# Tuning a nanobody against the UPF0235 protein GX648_06580

Our target was the UPF0235 protein GX648_06580, from the TACK group: MKINETKDGTTISIFVKPNSPKFKIEYDHEDIIVHSTEEPVKGKVNKEIIKEVGKLLGSKVEIISGLTSKQKVLLIINADKTDVEHTLKRAV

We began with this nanobody: QVQLVESGGALVQPGGSLRLSCAASGFTISNAQVRWYRQAPGKEREWVAGMSSSGKYTSYEDSVKGRFTISRDDARNTVYLQMNSLKPEDTAVYYCNVLKNGDYWGQGTQVTVSS

Here is the predicted structure of the unmutated complex.
């Protein structure tokens, strides 16, 4: 599953597309796709993801897997799974 | 009609405290996700604090953790932000956000921290 409940919050599995003209999140065949405006260098993509996903979900965000990969797992700290699902479905 | 109205913003000296209120009308905040955002002049709006729809979890942006407390009073249909140990960098318009069946925003309340 792409969205999972944990003791520390909710995890989401995402695929990142860098070098996009604007930041956005979308579903594609049940995948969560994050479009970053940054080049994939010097942690710029990761920084934008943490900032923009945190702003969208109203929660602190950490990258717990895939720091150097386009396939990443994010921890949405102290967030209910249903809240995360609801927000992501409305954003698309 | 659904409405959120923030209040409690003021001019305060560094180290002071303020309590912001966000009164909801036209819907109940029970089982809603509630959040506070802020926007300083010339900057992007940023997330400050949030409370999950269950009310079980709270979370805070690092620069405010330990100083700010989000809370809610479902009987009064109101969300609060208690702000202690205020700093000049806390100066901003503060916005209440409630996510339930819709995504609702207030018009904001100005907080200014200056000596």
């Amino acid at each position: 599953m792409k969205i999972n409940e944990t003791k520390d919050g909710t995890t989401i599995s995402i695929f990142v597309k860098p070098n996009s003209p604007k930041f956005k999140i979308e579903y594609d065949h049940e995948d969560i796709i994050v479009h970053s405006t940054e080049e994939p260098v010097k942690g710029k993509v990761n920084k934008e993801i943490i900032k923009e996903v945190g702003k969208l979900l109203g929660s602190k965000v950490e990258i717990i897997s895939g720091l150097t990969s386009k396939q990443k797992v994010l921890l949405i700290i102290n967030a209910d799974k249903t809240d995360v699902e609801h927000t992501l479905k409305r954003a698309v | 009609q659904v409405q959120l109205v923030e209040s409690g913003g003021a001019l305060v000296q560094p180290g002071g405290s303020l309590r912001l209120s966000c009164a909801a009308s036209g819907f109940t905040i029970s089982n809603a996700q509630v959040r506070w955002y802020r926007q300083a002049p010339g900057k992007e709006r940023e997330w400050v604090a949030g409370m999950s729809s269950s009310g079980k979890y709270t979370s805070y942006e690092d620069s405010v953790k330990g100083r700010f407390t989000i809370s809610r009073d479902d009987a009064r249909n109101t969300v609060y932000l208690q702000m202690n140990s205020l700093k000049p960098e806390d100066t901003a318009v503060y916005y209440c956000n409630v996510l339930k069946n819709g995504d609702y925003w207030g018009q904001g309340t100005q907080v200014t921290v200056s000596s």

The site spanned the target's helix from Lys51 to Leu57, the loops at Gly58–Lys60 and Asn78–Asp80, and the helix carrying Asp83, His86, Thr87, Arg90 and Ala91. The nanobody, numbered sequentially along its chain, met it with framework residues and all three CDR loops. Every structure and binding verdict here came from computation, not experiment.

## 1. Y57M+L99I

The binder's Tyr57, in CDR2, rested against target Asn78 and Asp80, and its Leu99, in CDR3, against target His86. With both substitutions in place, the binder was predicted to hold the target more tightly, and this mutant became the running best.

Met57 also reached target Ala79, while Ile99 only grazed the helix. Binder Arg35 gained a hydrogen bond to target Thr87. A flexible chain may have fitted the loop better than a ring, though neither substitution was tested alone.

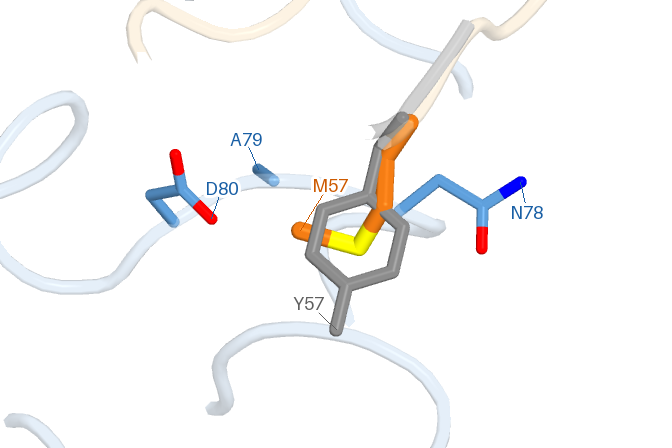
Y57M beside target Asn78, Ala79 and Asp80, with the old side chain gray, the new one orange and target residues blue. Each close-up shows one of several predicted models, with close polar atoms joined by dashes; some don't hold up in repeat predictions, and the text doesn't count them.

## 2. S54D+S59T

In CDR2, binder Ser54 hydrogen-bonded to target Asp80, and binder Ser59 brushed target Gly58–Lys60 and Ile77. Next to the running best, this mutant was predicted to bind far worse.

No reliable complex emerged. An aspartate facing Asp80 would plausibly be repelled, although the branched threonine may also have contributed.

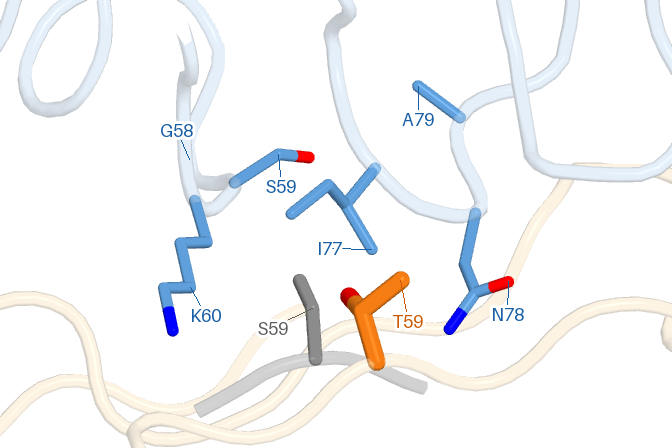
S59T near target Gly58–Lys60 and Ile77–Ala79.

## 3. S52R+M57Y

Binder Ser52, in CDR2, lay lightly against target Asn78, Asp80 and Asp83, while binder Met57 covered target Asn78–Asp80. In our computational screen, the pair was predicted to weaken binding severely.

The binder's placement became uncertain. Tyrosine had been accommodated in the starting design, so suspicion fell on arginine, perhaps too large despite the acids nearby.

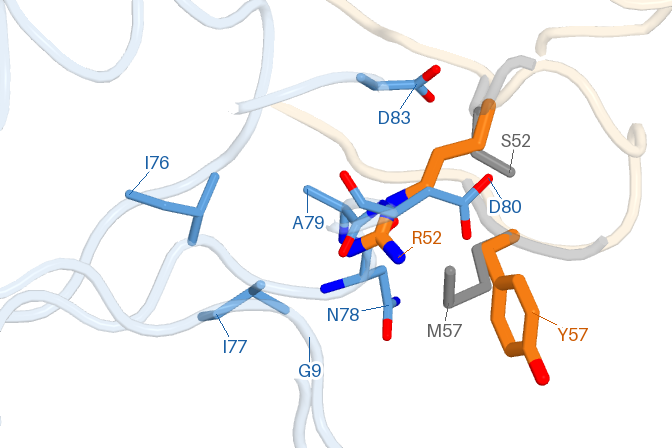
S52R+M57Y laid onto the earlier pose, near target Ile77–Asp80 and Asp83.

## 4. S53Q+N101R

Binder Ser53, in CDR2, hydrogen-bonded to target Asp83 through backbone and side chain. Binder Asn101, in CDR3, skimmed target His86 and Arg90. With these substitutions, modelled binding became much looser.

There was no trustworthy structure to inspect. Glutamine may have overshot Asp83, and the new arginine may have been repelled by Arg90.

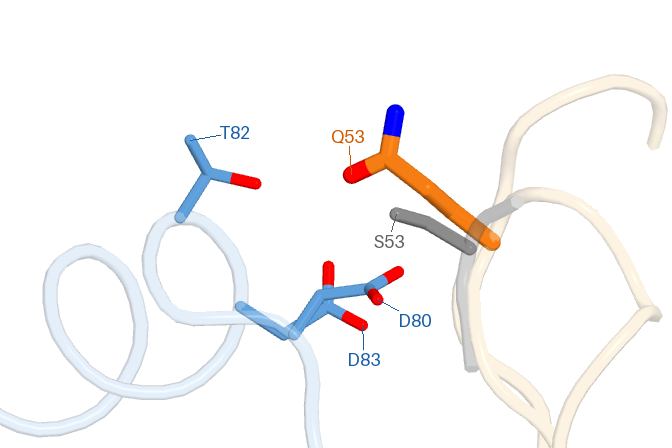
S53Q laid onto the earlier pose, near target Asp80, Thr82 and Asp83.

## 5. S52R+S59R

Both binder serines made only light contact, Ser52 near the target's aspartates and Ser59 near its Gly58–Lys60 loop. Compared with the running best, the mutant was expected to bind far worse.

Again the docking was unresolved. Light contact need not mean spare room, and these positions were probably too confined for a pair of arginines.

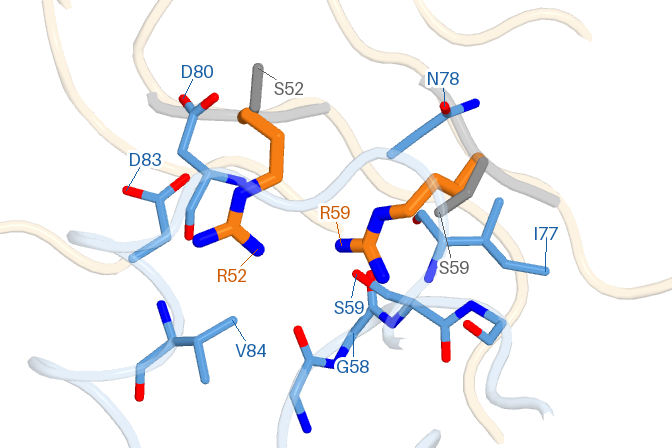
S52R+S59R laid onto the earlier pose, near target Gly58–Lys60, Asn78, Asp80 and Asp83.

## 6. R35S+K100L

Binder Arg35, in CDR1, hydrogen-bonded to target Thr87 and the backbone of target Leu56 and Leu57. Binder Lys100, in CDR3, just reached target His86. Our screen predicted a large loss of binding.

No dependable pose was found. Arginine suits the exposed carbonyls at a helix end, and serine was probably too short to replace it.

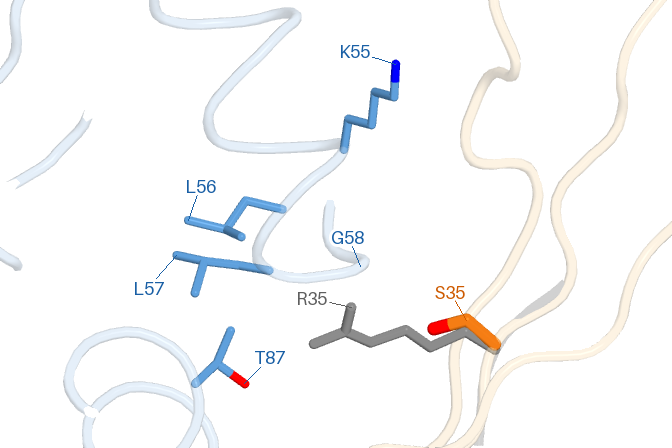
R35S laid onto the earlier pose, near target Lys55–Gly58 and Thr87.

## 7. R35Y+S54K

This mutant replaced binder Arg35, at the end of the target's helix, and binder Ser54, the partner of target Asp80. With both changed, predicted binding loosened sharply.

The complex could not be placed with confidence. Tyrosine has length but lacks arginine's charge and spread of hydrogen-bond donors. Any attraction between Lys54 and Asp80 was apparently insufficient.

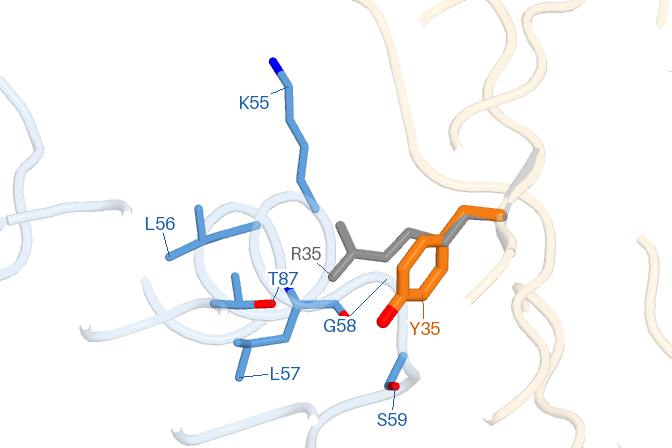
R35Y laid onto the earlier pose, near target Lys55–Ser59 and Thr87.

## 8. M57K+T58H

Binder Met57 lay along target Asn78–Asp80, and the backbone of neighbouring Thr58 hydrogen-bonded to target Asn78. Next to the running best, this mutant was predicted to bind better, and it took over that role.

Lys57 still leaned on Asn78 and Asp80 and added a salt bridge to Asp80. His58 kept the backbone bond, while binder Ser54 lost its backbone bond to Asp80. The charge pair was the likeliest gain, though it was not isolated.

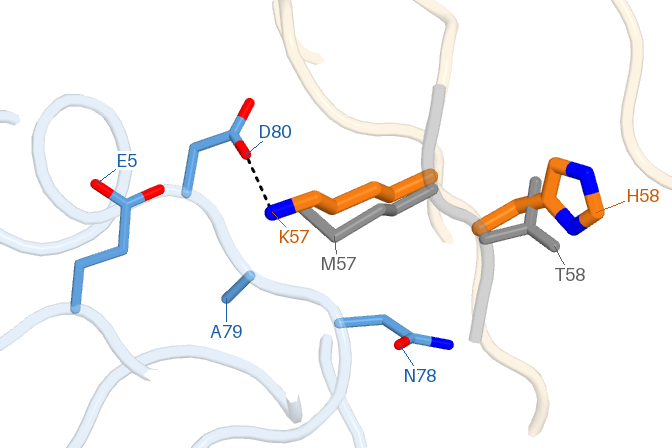
M57K+T58H beside target Asn78, Ala79 and Asp80.

## 9. I99P+D103E

In CDR3, binder Ile99 grazed target His86, Thr87 and Arg90, and binder Asp103 formed a salt bridge with Arg90. The pair was predicted to leave binding about unchanged, so the running best stayed.

Pro99 made a backbone hydrogen bond to His86, while Glu103 lost the salt bridge. Gains and losses may have cancelled.

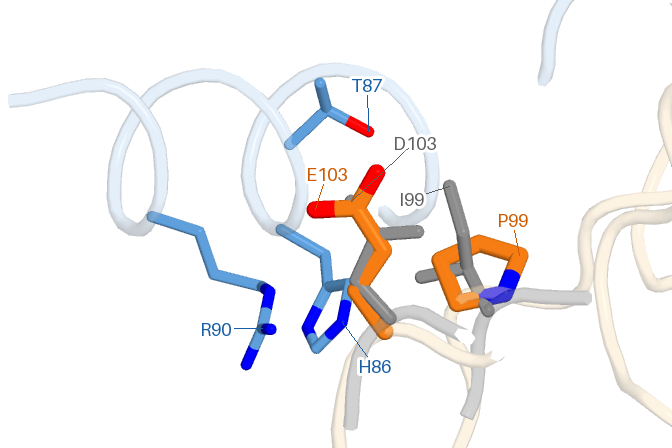
I99P+D103E near target His86, Thr87 and Arg90.

## 10. S52D+S53F

Binder Ser52 sat near target Asp80 and Asp83, and binder Ser53 hydrogen-bonded to Asp83. With both replaced, the binder was expected to hold far more loosely.

No credible arrangement emerged. The mutant brought negative charge to an acidic patch and traded a hydroxyl for a bulky ring, and either could have hurt.

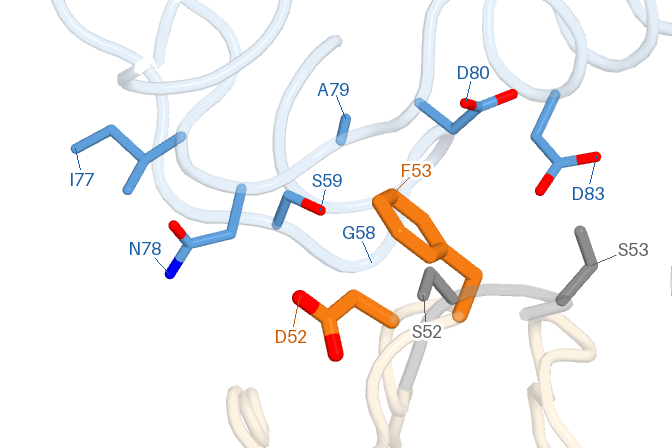
S52D+S53F near target Asn78–Asp80 and Asp83.

## 11. Q33Y+K100T

Binder Gln33, in CDR1, touched target Asp83 and hydrogen-bonded to target Thr87. The backbone of binder Lys100 now bonded to target His86. Against the running best, the mutant was predicted to bind better, and it was carried forward.

Tyr33 rested on Asp83 and hydrogen-bonded to the backbone of target Leu57 and Gly58. The Thr100 backbone bonded to target Arg90, and binder Ser59 gained a bond to target Asn78. Tyrosine seemed to bridge two parts of the site, while dropping a lysine near Arg90 may also have helped.

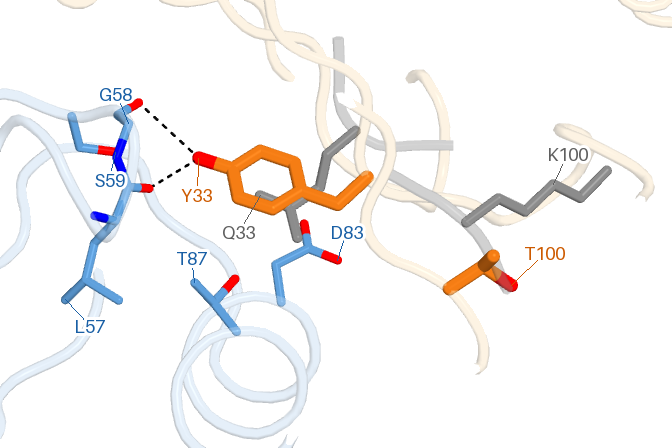
Q33Y+K100T, with target Leu57–Ser59, Asp83 and Thr87.

## 12. G102N+D103G

In CDR3, binder Gly102 skimmed target Arg90, and binder Asp103 now rested against target Ala91. Our screen predicted much weaker binding.

Both new residues only brushed Arg90, and binder Thr100 lost its bond to it. Moving the glycine may have reshaped the loop, but the contacts hardly explained so large a drop.

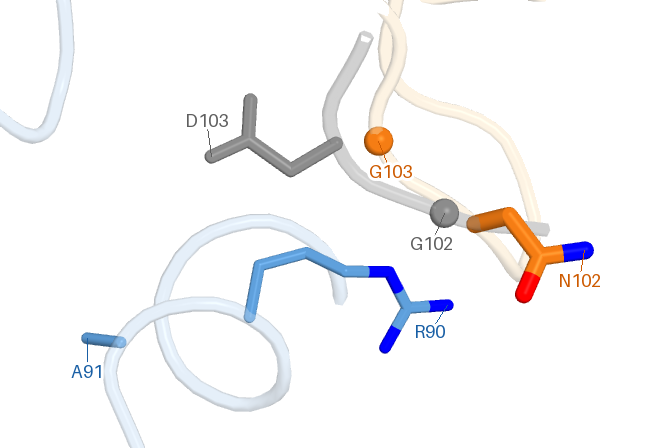
G102N+D103G near target Arg90 and Ala91.

## 13. I99S+D103Y

Binder Ile99 lay against target His86, and binder Asp103 against target Ala91. With these substitutions, modelled binding became looser.

Ser99 hydrogen-bonded to target Thr87, and Tyr103 covered target Arg90 and Ala91. These additions apparently did not repay the lost His86 packing and the lost bond from binder Thr100 to Arg90.

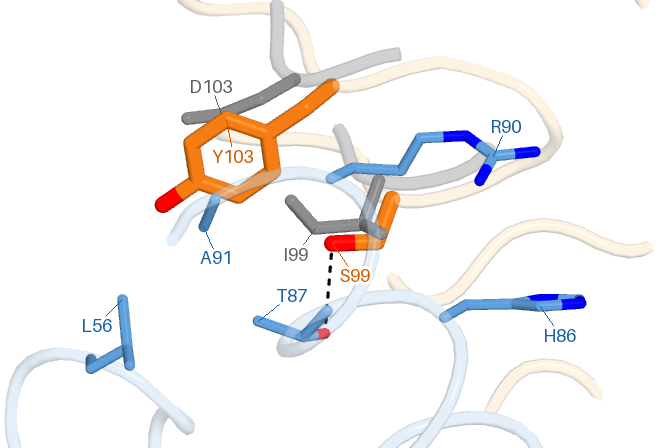
I99S+D103Y near target His86, Thr87, Arg90 and Ala91.

## 14. Y33P+N101S

Binder Tyr33 linked target Asp83 with the Leu57–Gly58 backbone, and binder Asn101 grazed target Arg90. Next to the running best, this mutant was predicted to bind worse.

Pro33 still touched Asp83 but could not donate hydrogen bonds. That loss probably outweighed a new backbone bond from Ser101 to Arg90.

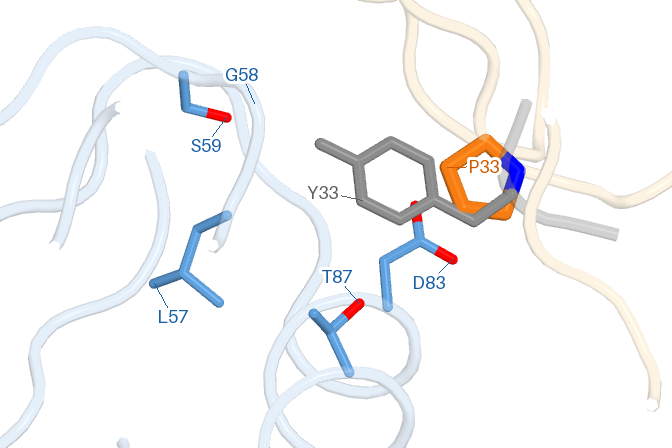
Y33P near target Leu57–Ser59, Asp83 and Thr87.

## 15. Y33L+K57H

Binder Tyr33 bonded to the target's Leu57–Gly58 backbone, and binder Lys57 paired with target Asp80. The screen predicted a steep fall in binding.

Leu33 kept only the contact with target Asp83, and His57 only that with target Asn78. Binder His58 and Ser59 also lost their bonds to Asn78. Giving up both hydroxyl and charge was the likely cost.

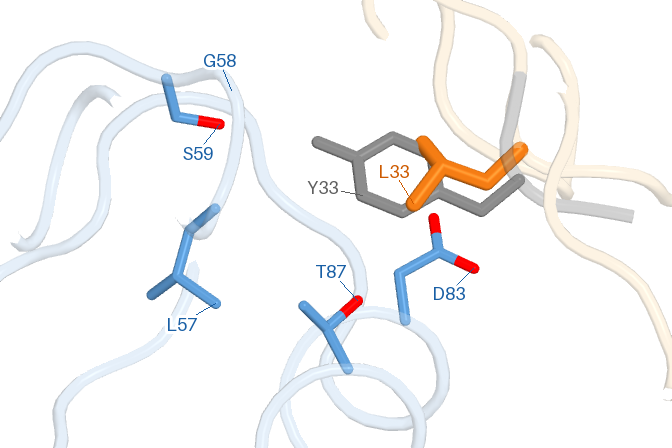
Y33L near target Leu57–Ser59, Asp83 and Thr87.

## 16. Y33K+D103Y

Binder Tyr33 spanned target Leu57, Gly58 and Asp83, while binder Asp103 touched target Ala91. With both replaced, predicted binding was far looser.

The pose became unreliable. Tyr103 had been accommodated in mutant 13, hinting that lysine was a poor stand-in for the ring, even beside Asp83.

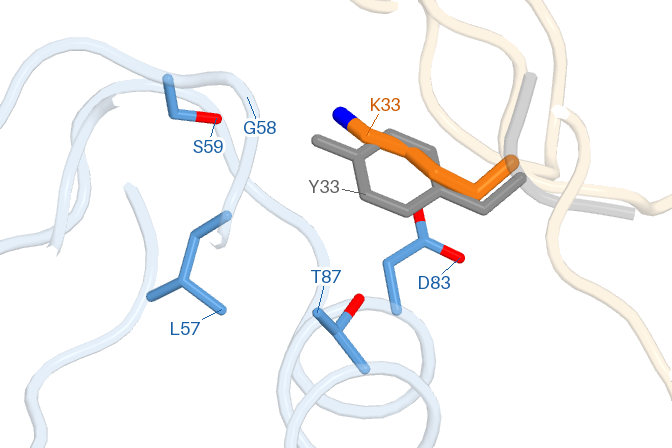
Y33K near target Leu57–Ser59, Asp83 and Thr87.

## 17. K57Y+D103S

Binder Lys57 held its salt bridge to target Asp80, and binder Asp103 met target Ala91. Relative to the running best, the mutant was expected to bind far worse.

Ser103 kept the Ala91 contact. Tyr57 covered target Asn78–Asp80, but the salt bridge vanished, along with the bonds from binder His58 and Ser59 to Asn78. As in mutant 15, new serine bonds to Asp80 did not appear to compensate.

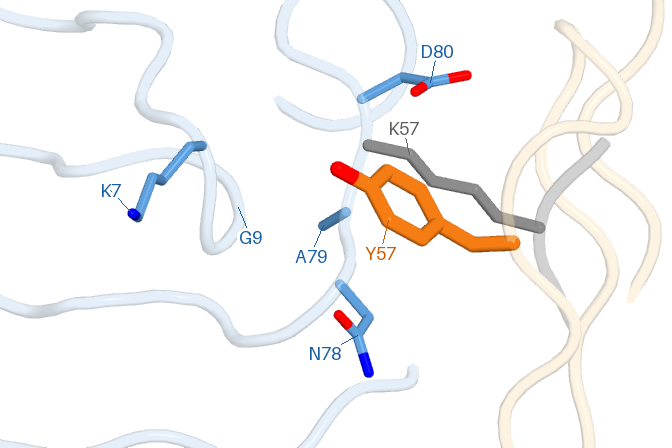
K57Y near target Asn78, Ala79 and Asp80.

## What this target wanted

The best design was mutant 11, which differed from the start by Q33Y+Y57K+T58H+L99I+K100T: QVQLVESGGALVQPGGSLRLSCAASGFTISNAYVRWYRQAPGKEREWVAGMSSSGKKHSYEDSVKGRFTISRDDARNTVYLQMNSLKPEDTAVYYCNVITNGDYWGQGTQVTVSS

It was predicted to bind far better than the starting nanobody, with a confidently modelled interface.

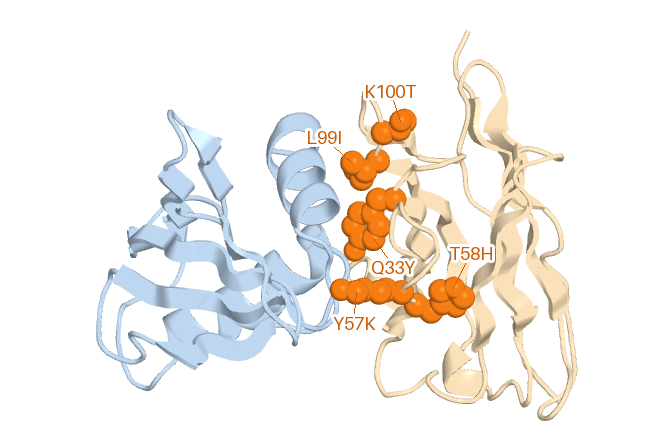
The final complex, target pale blue and binder pale orange, with side chains that differ from the start as orange spheres.

Since substitutions came in pairs, single-position lessons remained inferences. The predictions favored hydrogen-bond donors facing the target's backbone from Lys55 to Gly58, supplied by binder Tyr33, Arg35, Tyr37 and Trp47. At the acidic patch, they favored a long, positive Lys57 for target Asp80 and a small Ser53 for target Asp83, with binder Ser59 and the His58 backbone holding target Asn78.

Framework Glu44 and Asp62, never varied, paired with the target's lysines. In CDR3, Ile99 against target His86 and the Thr100 backbone bond to target Arg90 completed the interface, although proline at 99 was tolerated.

The predictions disfavored mutants that put bulk or negative charge at binder positions 52–54, enlarged Ser59, restored a ring at 57, moved the glycine at 102, or replaced Tyr33 or Arg35.